Designing a nanobody against a cyanobacterial nuclease domain

The target was a Phage-Barnase-EndoU-ColicinE5/D-RelE like nuclease 2 domain-containing protein from Cyanophyceae.

Target sequence: MTDTVNSLNGIPIRLPDERWQHIIQRHADIADRKDLVLGAIAAPERLLAGNEGALMAIQTLEIGKWLVVIYKETQQDGFVVTAFSTRKANSLNRRQQLWL

Starting nanobody, numbered sequentially along the chain: QVQLQESGGGLVQAGGSLRLSCAASGGISSLVAMAWFRQAPGKAREFAAGIRLDDGSTDYEDSVKGRFTISRDNAKNTMYLQMNSLKPEDTAVYYCAAKSLIYSEEYGNRIYYIYWGKGTQVTVSS

In silico complex, binder last:
């Protein structure tokens, strides 16, 4: 089964079950937040430039803690690369902001 | 729910100007930002210009910087896009977008949501 959400650019971004299981195996603290991961792609608080053309959708989880969703898109489709939480604001703030 | 209504689109010669308007109504107190996106034929919808409602700061996609100006009239809850020095590659459907911060009972926390208008066509002829 594969969840899909449209990005800000109207592009369907896929999150296959196998990818999600891989993500939560490494980042168990977001295992119950799949809907928030998908929601951040559709309506991010901030959108940042990632490595190798990836996009980083940011959503506040709590004061001082953010959800980061890394995804790629083309003109036709896209997919989630990974997602995790972080308290490291400096890493995020150094990145180019694509929309706020 | 927030409703967005665009206006001001049309046909214009290259080098000309248009002014787009987006009127916001409904539950607008939760809005934190507004923006214009555009979608050219055969392409994905792309950010063009945005404005934050708390401090009025703006951001622009590189290809429109210096030609497009976003502004807002708080009294009318209306955002504008002044488009000058228009080029054929600016031809697109222009969508108003409004970002809100709303409370989610499911999450017990605030989440972001984006409302979209229906779009207005801008056509720039050579």
């Amino acid at each position: 089964m594969t969840d899909t959400v449209n990005s800000l650019n109207g592009i369907p971004i896929r999150l296959p079950d196998e990818r999600w299981q891989h993500i939560i195996q490494r980042h168990a603290d977001i295992a119950d937040r799949k809907d928030l991961v998908l929601g951040a792609i559709a309506a991010p608080e901030r959108l940042l430039a990632g490595n190798e053309g990836a996009l980083m959708a940011i959503q506040t989880l709590e004061i001082g803690k953010w959800l980061v969703v890394i995804y790629k898109e083309t003109q036709q489709d896209g997919f989630v690369v990974t997602a995790f939480s972080t308290r490291k604001a400096n890493s995020l703030n150094r990145r180019q902001q694509l929309w706020l | 729910q927030v409703q967005l209504q665009e206006s001001g689109g049309g046909l214009v010669q290259a080098g000309g100007s248009l002014r787009l308007s987006c009127a916001a109504s409904g539950g607008i107190s939760s809005l934190v930002a507004m923006a214009w996106f555009r979608q050219a034929p055969g392409k994905a919808r792309e950010f063009a210009a945005g404005i934050r409602l708390d401090d009025g700061s703006t951001d622009y996609e590189d290809s429109v910087k210096g030609r497009f100006t976003i502004s807002r009239d708080n009294a009318k809850n209306t955002m504008y896009l002044q488009m000058n020095s228009l080029k054929p590659e600016d031809t697109a459907v222009y969508y108003c977008a409004a970002k809100s911060l709303i409370y989610s009972e499911e999450y017990g926390n605030r989440i972001y949501y984006i409302y979209w208008g229906k779009g207005t066509q801008v056509t720039v002829s050579s």

No binding measurements enter this account; every structure and every effect is a prediction.

1. The first variant, Asn109→Trp/Tyr113→Lys in CDR3, scored far above the starting design and became the best design so far. Asn109 had hydrogen-bonded to the backbone of target Leu61, whereas tryptophan spread its broad ring against target Thr60, Glu62 and Ile63. Position 113 only grazed target Ala43 either way. Elsewhere, binder Lys99 gained a bond to the target's Leu100 backbone, Trp116 met target Leu8, and Tyr107 left target Asp35. The tryptophan's packing was a plausible cause, though neither mutation was tested alone.

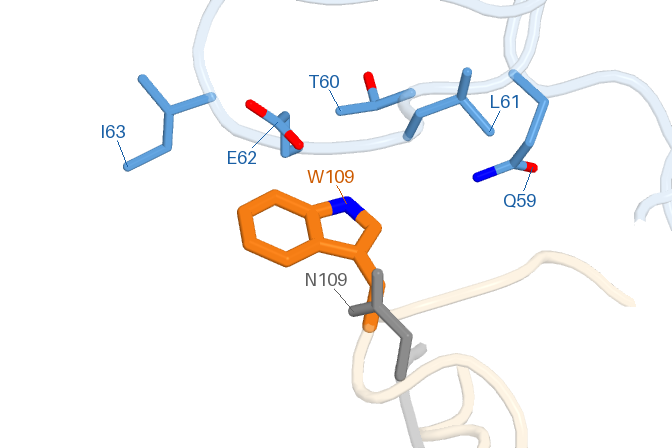
Asn109→Trp beside target residues Gln59 to Ile63, with the old side chain in gray, the new one in orange and the target's residues in blue. The close-ups each come from a single predicted structure, whose polar contacts are dashed; the text goes by what most predictions agree on, which may be fewer bonds.

2. Lys99→Thr/Tyr107→Met, also in CDR3, brought a large predicted loss. The binder's Lys99 had hydrogen-bonded to the backbone of target Pro44, Glu45 and Leu100, while Tyr107 had rested on target Arg33 and Leu36 and bonded to the latter's backbone. Threonine lacks lysine's reach, and methionine has no hydroxyl. The variant could not be placed reliably on the target, so these explanations were only inferences.

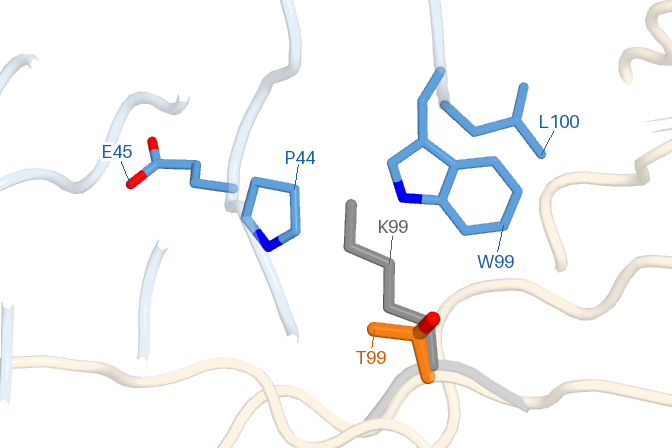
Lys99→Thr overlaid on the earlier pose, with target Pro44, Glu45, Trp99 and Leu100.

3. With Asp59→Gln/Ile114→Met, predicted affinity increased, and both mutations were carried forward. In CDR2, Asp59 had hardly reached target Leu100, the last residue of the chain; the longer, neutral glutamine lay against it and hydrogen-bonded to its backbone. In CDR3, the flexible methionine kept isoleucine's contacts with target Ala43 and Trp99 and extended to Leu8. Either improvement in fit could have contributed.

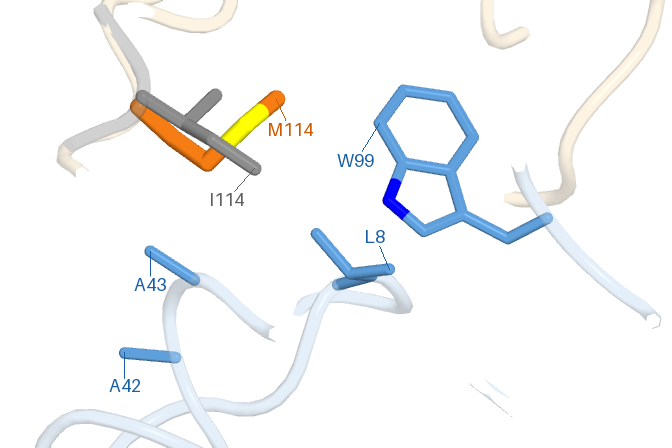
Ile114→Met among target Leu8, Ala42, Ala43 and Trp99.

4. The CDR3 variant Lys99→Ile/Ile111→Asp/Tyr112→His scored far below the best design so far. No dependable pose emerged. Isoleucine could not supply the lysine's hydrogen bonds, aspartate put a charge where Ile111 had brushed target Leu36 and Gln59, and histidine shrank the ring that had covered target Ala43 and Glu45. Losing Lys99 was again a suspect, but only one of several.

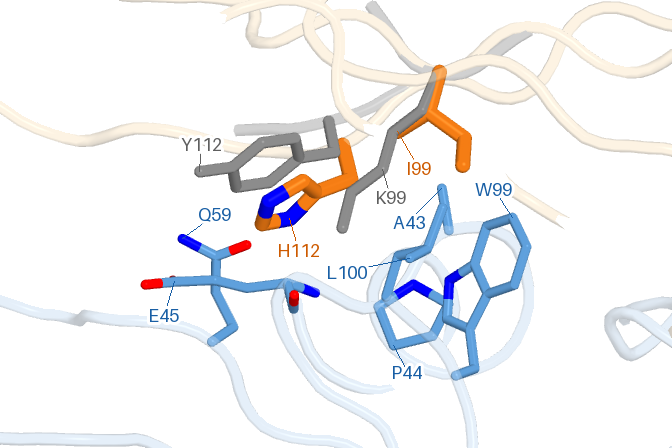
Tyr112→His and Lys99→Ile overlaid on the earlier pose, with target Ala43, Pro44, Glu45, Gln59, Trp99 and Leu100.

5. Leu53→Val/Glu106→Arg left predicted affinity about unchanged and was not kept. Position 53, in CDR2, made no lasting contact before or after. In CDR3, Glu106 had none either in the best design so far, whereas arginine formed a salt bridge with target Asp35. The charges matched, but exposed salt bridges compete with water, which may explain why no gain followed.

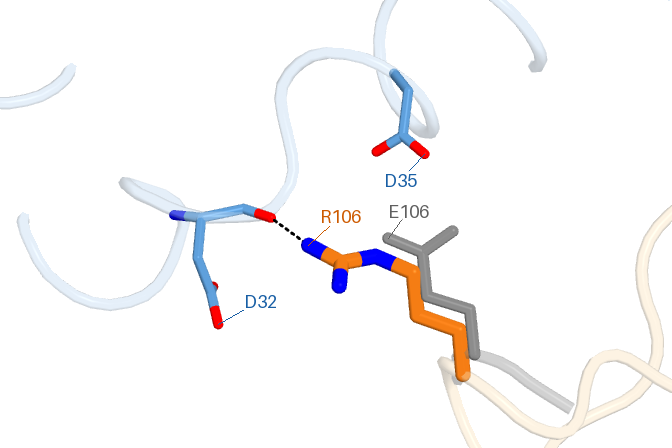
Glu106→Arg near target Asp32 and Asp35.

6. Ala35→Val/Ile51→Gly/Met114→Tyr was computed to be strongly unfavorable, and the binder's placement became uncertain. Ala35 in CDR1 and Met114 in CDR3 had both pressed against target Trp99, so larger side chains may have crowded it. Ile51 in CDR2 had only skimmed target Leu100, though glycine there could have loosened the binder's own structure.

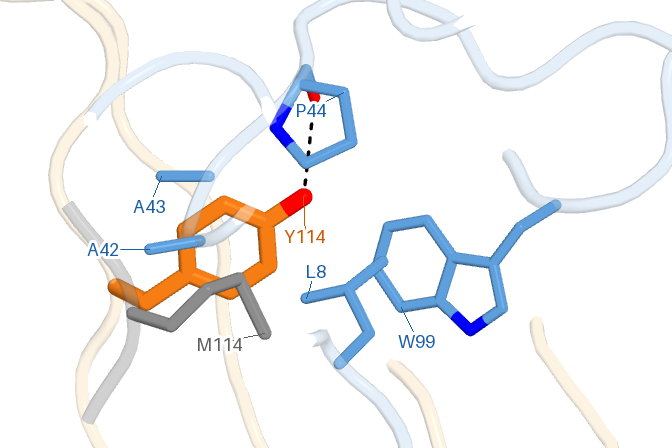
Met114→Tyr with target Leu8, Ala42, Ala43, Pro44 and Trp99.

7. Ile51→Leu/Tyr107→Leu scored about level with the best design so far, which stayed in place. Position 51 remained at the fringe of target Leu100. Leu107 gave up the tyrosine's packing on target Arg33 and Leu36 and its backbone hydrogen bond, while binder Arg52 settled against target Leu100. Either Tyr107 was dispensable or the new contact compensated.

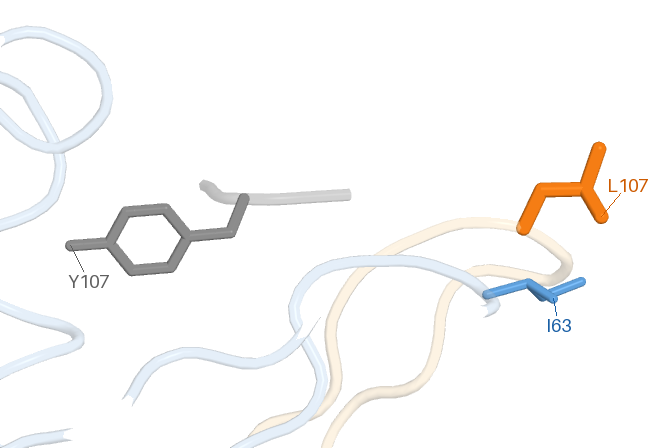
Tyr107→Leu with target Ile63, the earlier binder overlaid on the new pose.

8. Predicted affinity decreased with Tyr107→His/Tyr112→Asp. His107 packed against target Asp35 and Leu36 and hydrogen-bonded to Asp35. Asp112 still touched target Ala43 and Glu45 and added a bond to target Gln59, but it brought a negative charge close to Glu45. Binder Trp109 also slipped off target Thr60 and Ile63. Repulsion and lost packing probably outweighed the new hydrogen bonds.

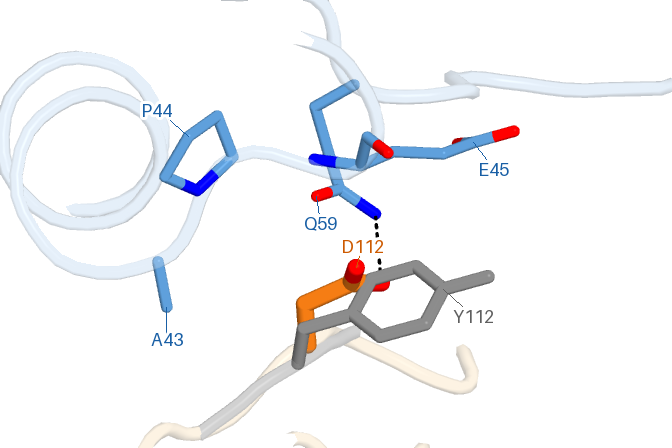
Tyr112→Asp beside target Ala43, Pro44, Glu45 and Gln59.

9. A large predicted loss followed Lys99→Leu/Tyr107→Arg, with no trustworthy model of the complex. Leucine offered hydrocarbon but no amino group for the backbone of target Pro44, Glu45 and Leu100. Arginine at 107 might also have disfavored the neighborhood of target Arg33. Since Tyr107 had been replaced without net cost in variant 7, the lysine seemed the likelier cause.

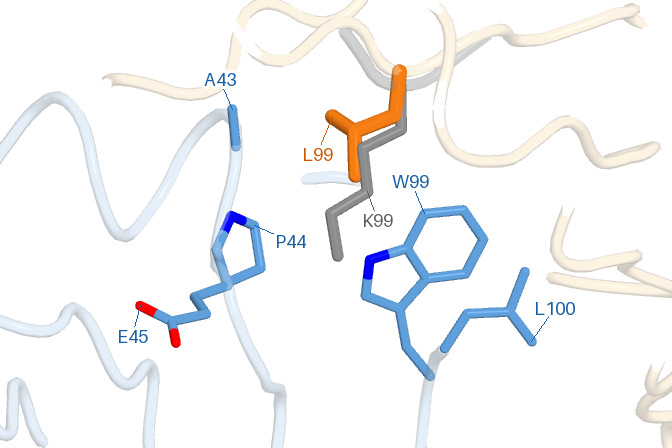
Lys99→Leu overlaid on the earlier pose, with target Ala43, Pro44, Glu45, Trp99 and Leu100.

10. Gly50→Asn/Arg52→Met/Tyr112→Leu scored far below the best design so far. The nanobody adopted a different pose. CDR2 positions 50 and 52 had both been at the edge of target Leu100; now Asn50 had no stable partner and Met52 just reached target Gln97. Leu112 left target Ala43 and Glu45 for Arg46 and made a backbone-to-backbone bond with target Pro44. The tyrosine's ring may have helped to fix the original orientation.

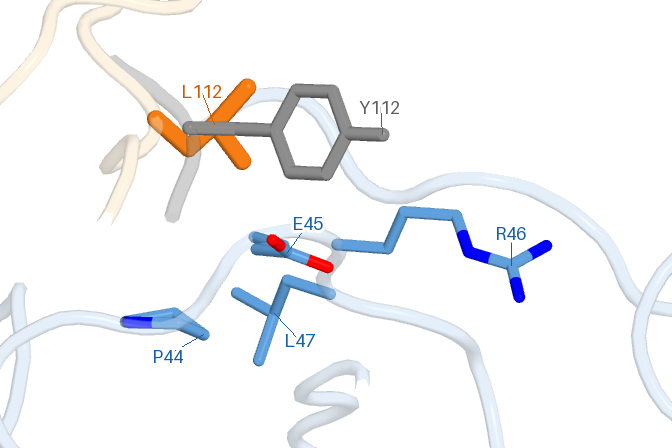
Tyr112→Leu with target Pro44, Glu45, Arg46 and Leu47, the earlier binder overlaid on the new pose.

11. For Ala33→Leu/Arg52→Val, predicted affinity fell sharply and no convincing pose was found. The original residues, in CDR1 and CDR2, had only lightly touched target Leu100, so their contacts did not explain a loss this large. Leucine may have taken up room that the end of the target's chain needed.

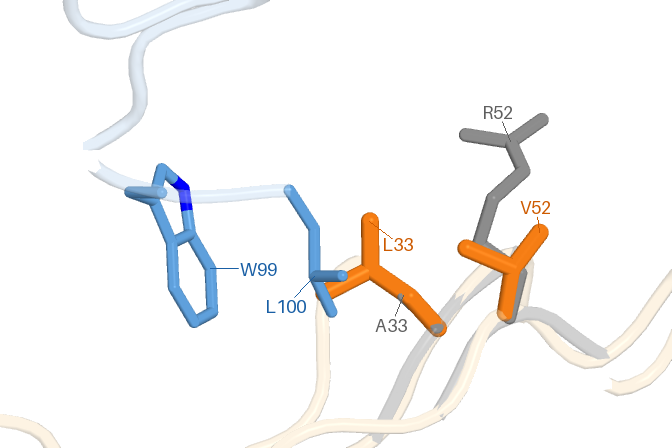
Ala33→Leu and Arg52→Val overlaid on the earlier pose, with target Trp99 and Leu100.

12. Ala35→Asp/Gly50→Asp was also computed to be highly unfavorable, leaving the binding geometry unresolved. Binder Ala35 had supported target Trp99, and Gly50 had bordered target Leu100. Carboxylates are costly to strip of water, and these would have faced hydrophobic side chains with little to repay that cost.

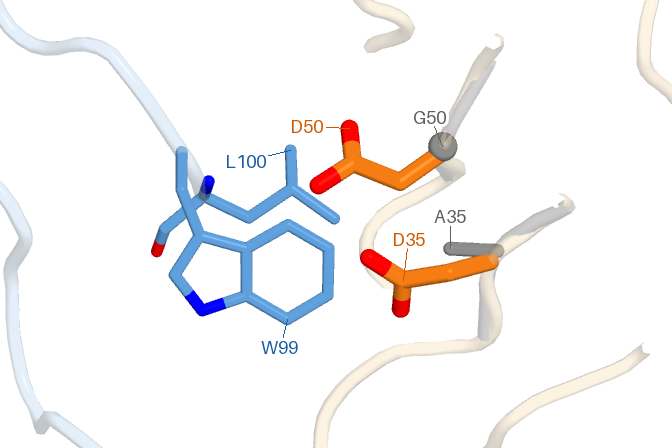
Gly50→Asp and Ala35→Asp overlaid on the earlier pose, with target Trp99 and Leu100.

13. Gln59→Tyr/Lys99→Arg produced a large predicted loss and could not be positioned with confidence. Tyrosine replaced the binder amide that had bonded to the backbone of target Leu100. Arginine preserved the positive charge at 99, but its broad, flat tip may not have fitted where lysine's compact amino group had met the target backbone. Either mutation could have been responsible.

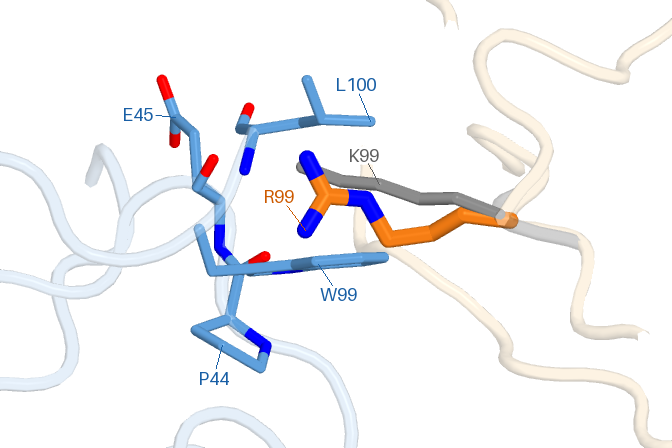
Lys99→Arg overlaid on the earlier pose, with target Pro44, Glu45, Trp99 and Leu100.

14. Lys113→Arg/Met114→Arg scored far lower than the best design so far, again without a reliable pose. The change at 113 was conservative and involved only a glancing contact with target Ala43. Met114, however, had nestled among target Leu8, Ala43 and Trp99, and a charge in that nonpolar patch was the more probable problem.

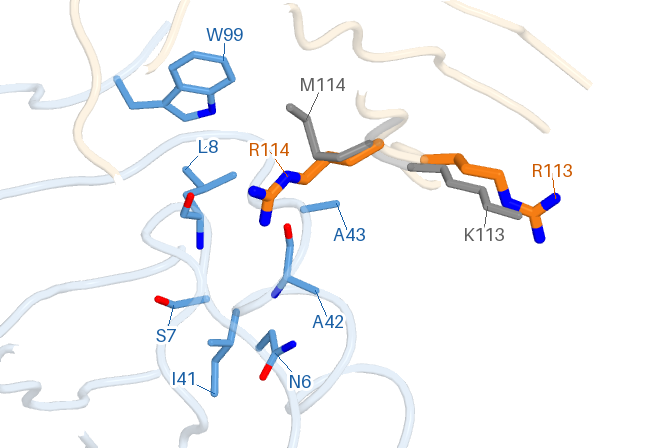
Met114→Arg and Lys113→Arg overlaid on the earlier pose, with target Asn6 to Leu8, Ile41 to Ala43 and Trp99.

15. Gly50→His/Ile111→Gly/Lys113→Asn was computed to be unfavorable. His50 gained packing against target Trp99 and Leu100, while positions 111 and 113 stayed peripheral. However, binder Trp109 lost target Glu62 and Ile63, and Tyr112 lost target Ala43. Glycine between these aromatic residues may have made CDR3 too flexible to hold them in place.

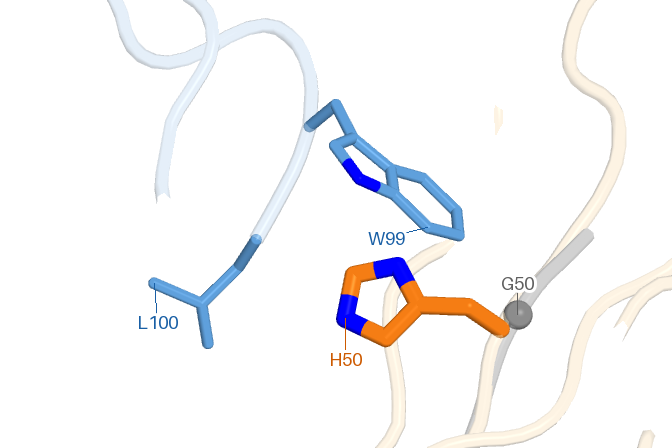
Gly50→His next to target Trp99 and Leu100.

16. Leu53→Val/Leu101→Ala/Glu106→Arg gave a predicted gain and became the best design so far. Arg106 formed its salt bridge with target Asp35 and also hydrogen-bonded to the backbone of target Asp32. Positions 53 and 101 had no persistent target contact before or after. Only Leu101→Ala distinguished this from variant 5, so it made the difference in this background. Its effect was presumably indirect, perhaps letting CDR3 settle differently.

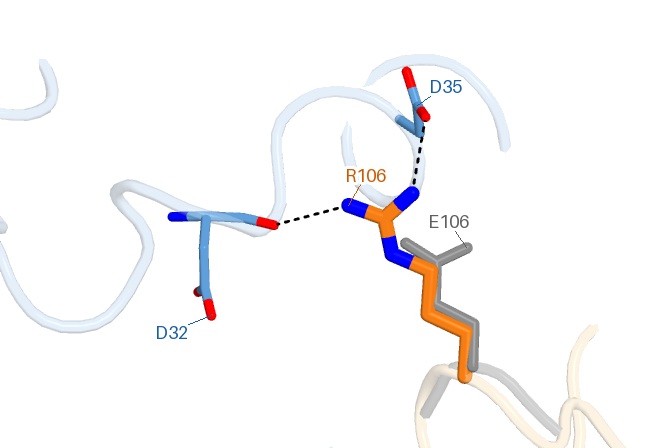
Glu106→Arg with target Asp32 and Asp35.

17. Predicted affinity decreased steeply with Gln59→Leu/Lys113→Tyr, and the pose became doubtful. By now, binder Gln59 was hydrogen-bonding to the backbone of target Gln97 and Leu98 while leaning on Leu100. A leucine side chain could not make those bonds. Position 113 had merely returned to its starting residue at a marginal contact with target Ala43, although its contribution could not be excluded.

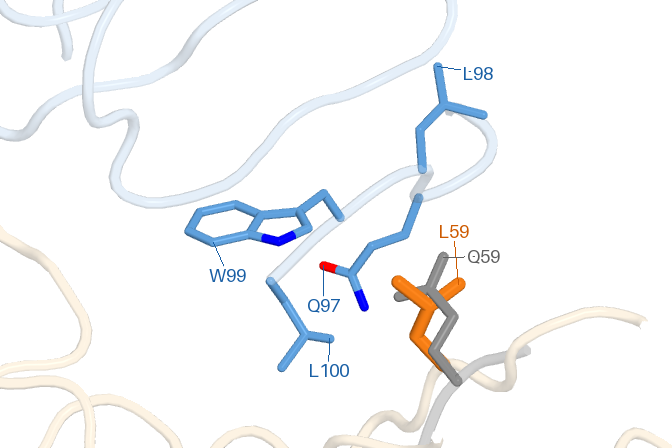
Gln59→Leu beside target Gln97, Leu98, Trp99 and Leu100.

18. Ala35→Lys/Tyr112→Val scored far below the best design so far and yielded no credible complex. Lysine put a long, charged chain where alanine had fitted against target Trp99, and valine removed the ring over target Ala43 and Glu45. Both positions had figured in earlier losses, and their effects could not be separated here.

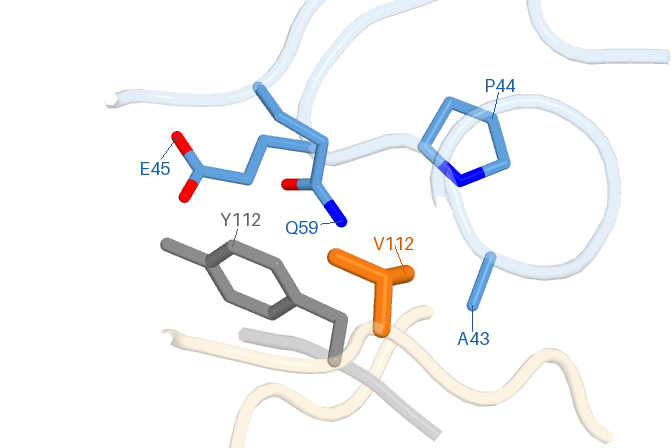
Tyr112→Val with target Ala43, Pro44, Glu45 and Gln59.

19. Ala33→Ser/Gly50→Arg/Tyr112→Phe was computed to be roughly neutral and was not adopted. Ser33 lost alanine's packing on target Leu100, while Arg50 gained contact with target Trp99, showing that a large residue could fit there. Binder Tyr107 traded its bond to the target's Leu36 backbone for one to Asp35. Phe112 retained the contacts with target Ala43 and Glu45, suggesting that the ring mattered more than the hydroxyl.

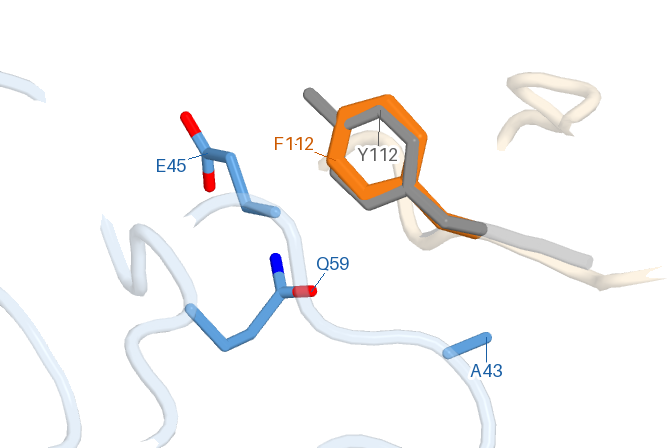
Tyr112→Phe with target Ala43, Glu45 and Gln59.

The best design overall was variant 16, which scored far above the start and had a confidently modelled interface. It carried Leu53→Val/Asp59→Gln/Leu101→Ala/Glu106→Arg/Asn109→Trp/Tyr113→Lys/Ile114→Met.

Final sequence: QVQLQESGGGLVQAGGSLRLSCAASGGISSLVAMAWFRQAPGKAREFAAGIRVDDGSTQYEDSVKGRFTISRDNAKNTMYLQMNSLKPEDTAVYYCAAKSAIYSERYGWRIYKMYWGKGTQVTVSS

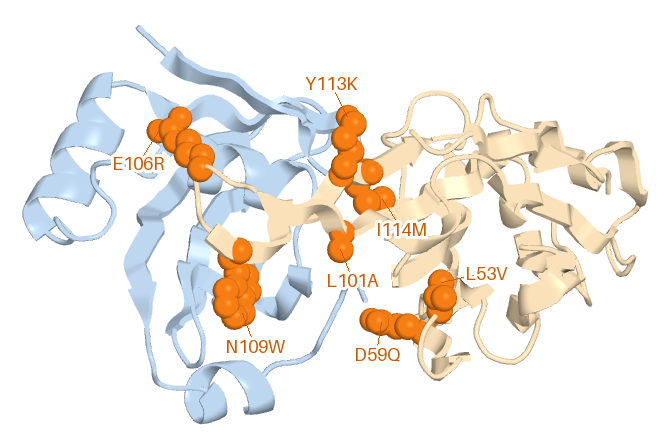
The whole final complex, with the target in pale blue, the binder in pale orange and the side chains that differ from the start as orange spheres.

The predictions favored a binder that enclosed the end of the target's chain. Target Trp99 was surrounded by binder Ala35, Phe37, Phe47, Lys99 and Met114, and target Leu100 by Ala33, Arg52 and Gln59. The preferred side chains were a small alanine at 35, a flexible nonpolar methionine at 114, and lysine at 99 and glutamine at 59 to bond with the target backbone. Framework residues Ala44 and Arg45, never varied, held target Leu8, Asn9, Ile11 and Gln75.

Along CDR3, the models favored tryptophan at 109 against target Thr60, Glu62 and Ile63, and tyrosine or phenylalanine at 112 over target Ala43 and Glu45. Arg106 complemented target Asp35, but brought a predicted gain only when Ala101 accompanied it. Position 107 appeared more forgiving.

The predictions argued against replacing binder Lys99, even with arginine, against bulk or charge at 35, against tyrosine or arginine at 114, and against an acid near target Glu45. Because mutations always came in groups, these preferences remained inferences, strongest where the same position recurred in several losses.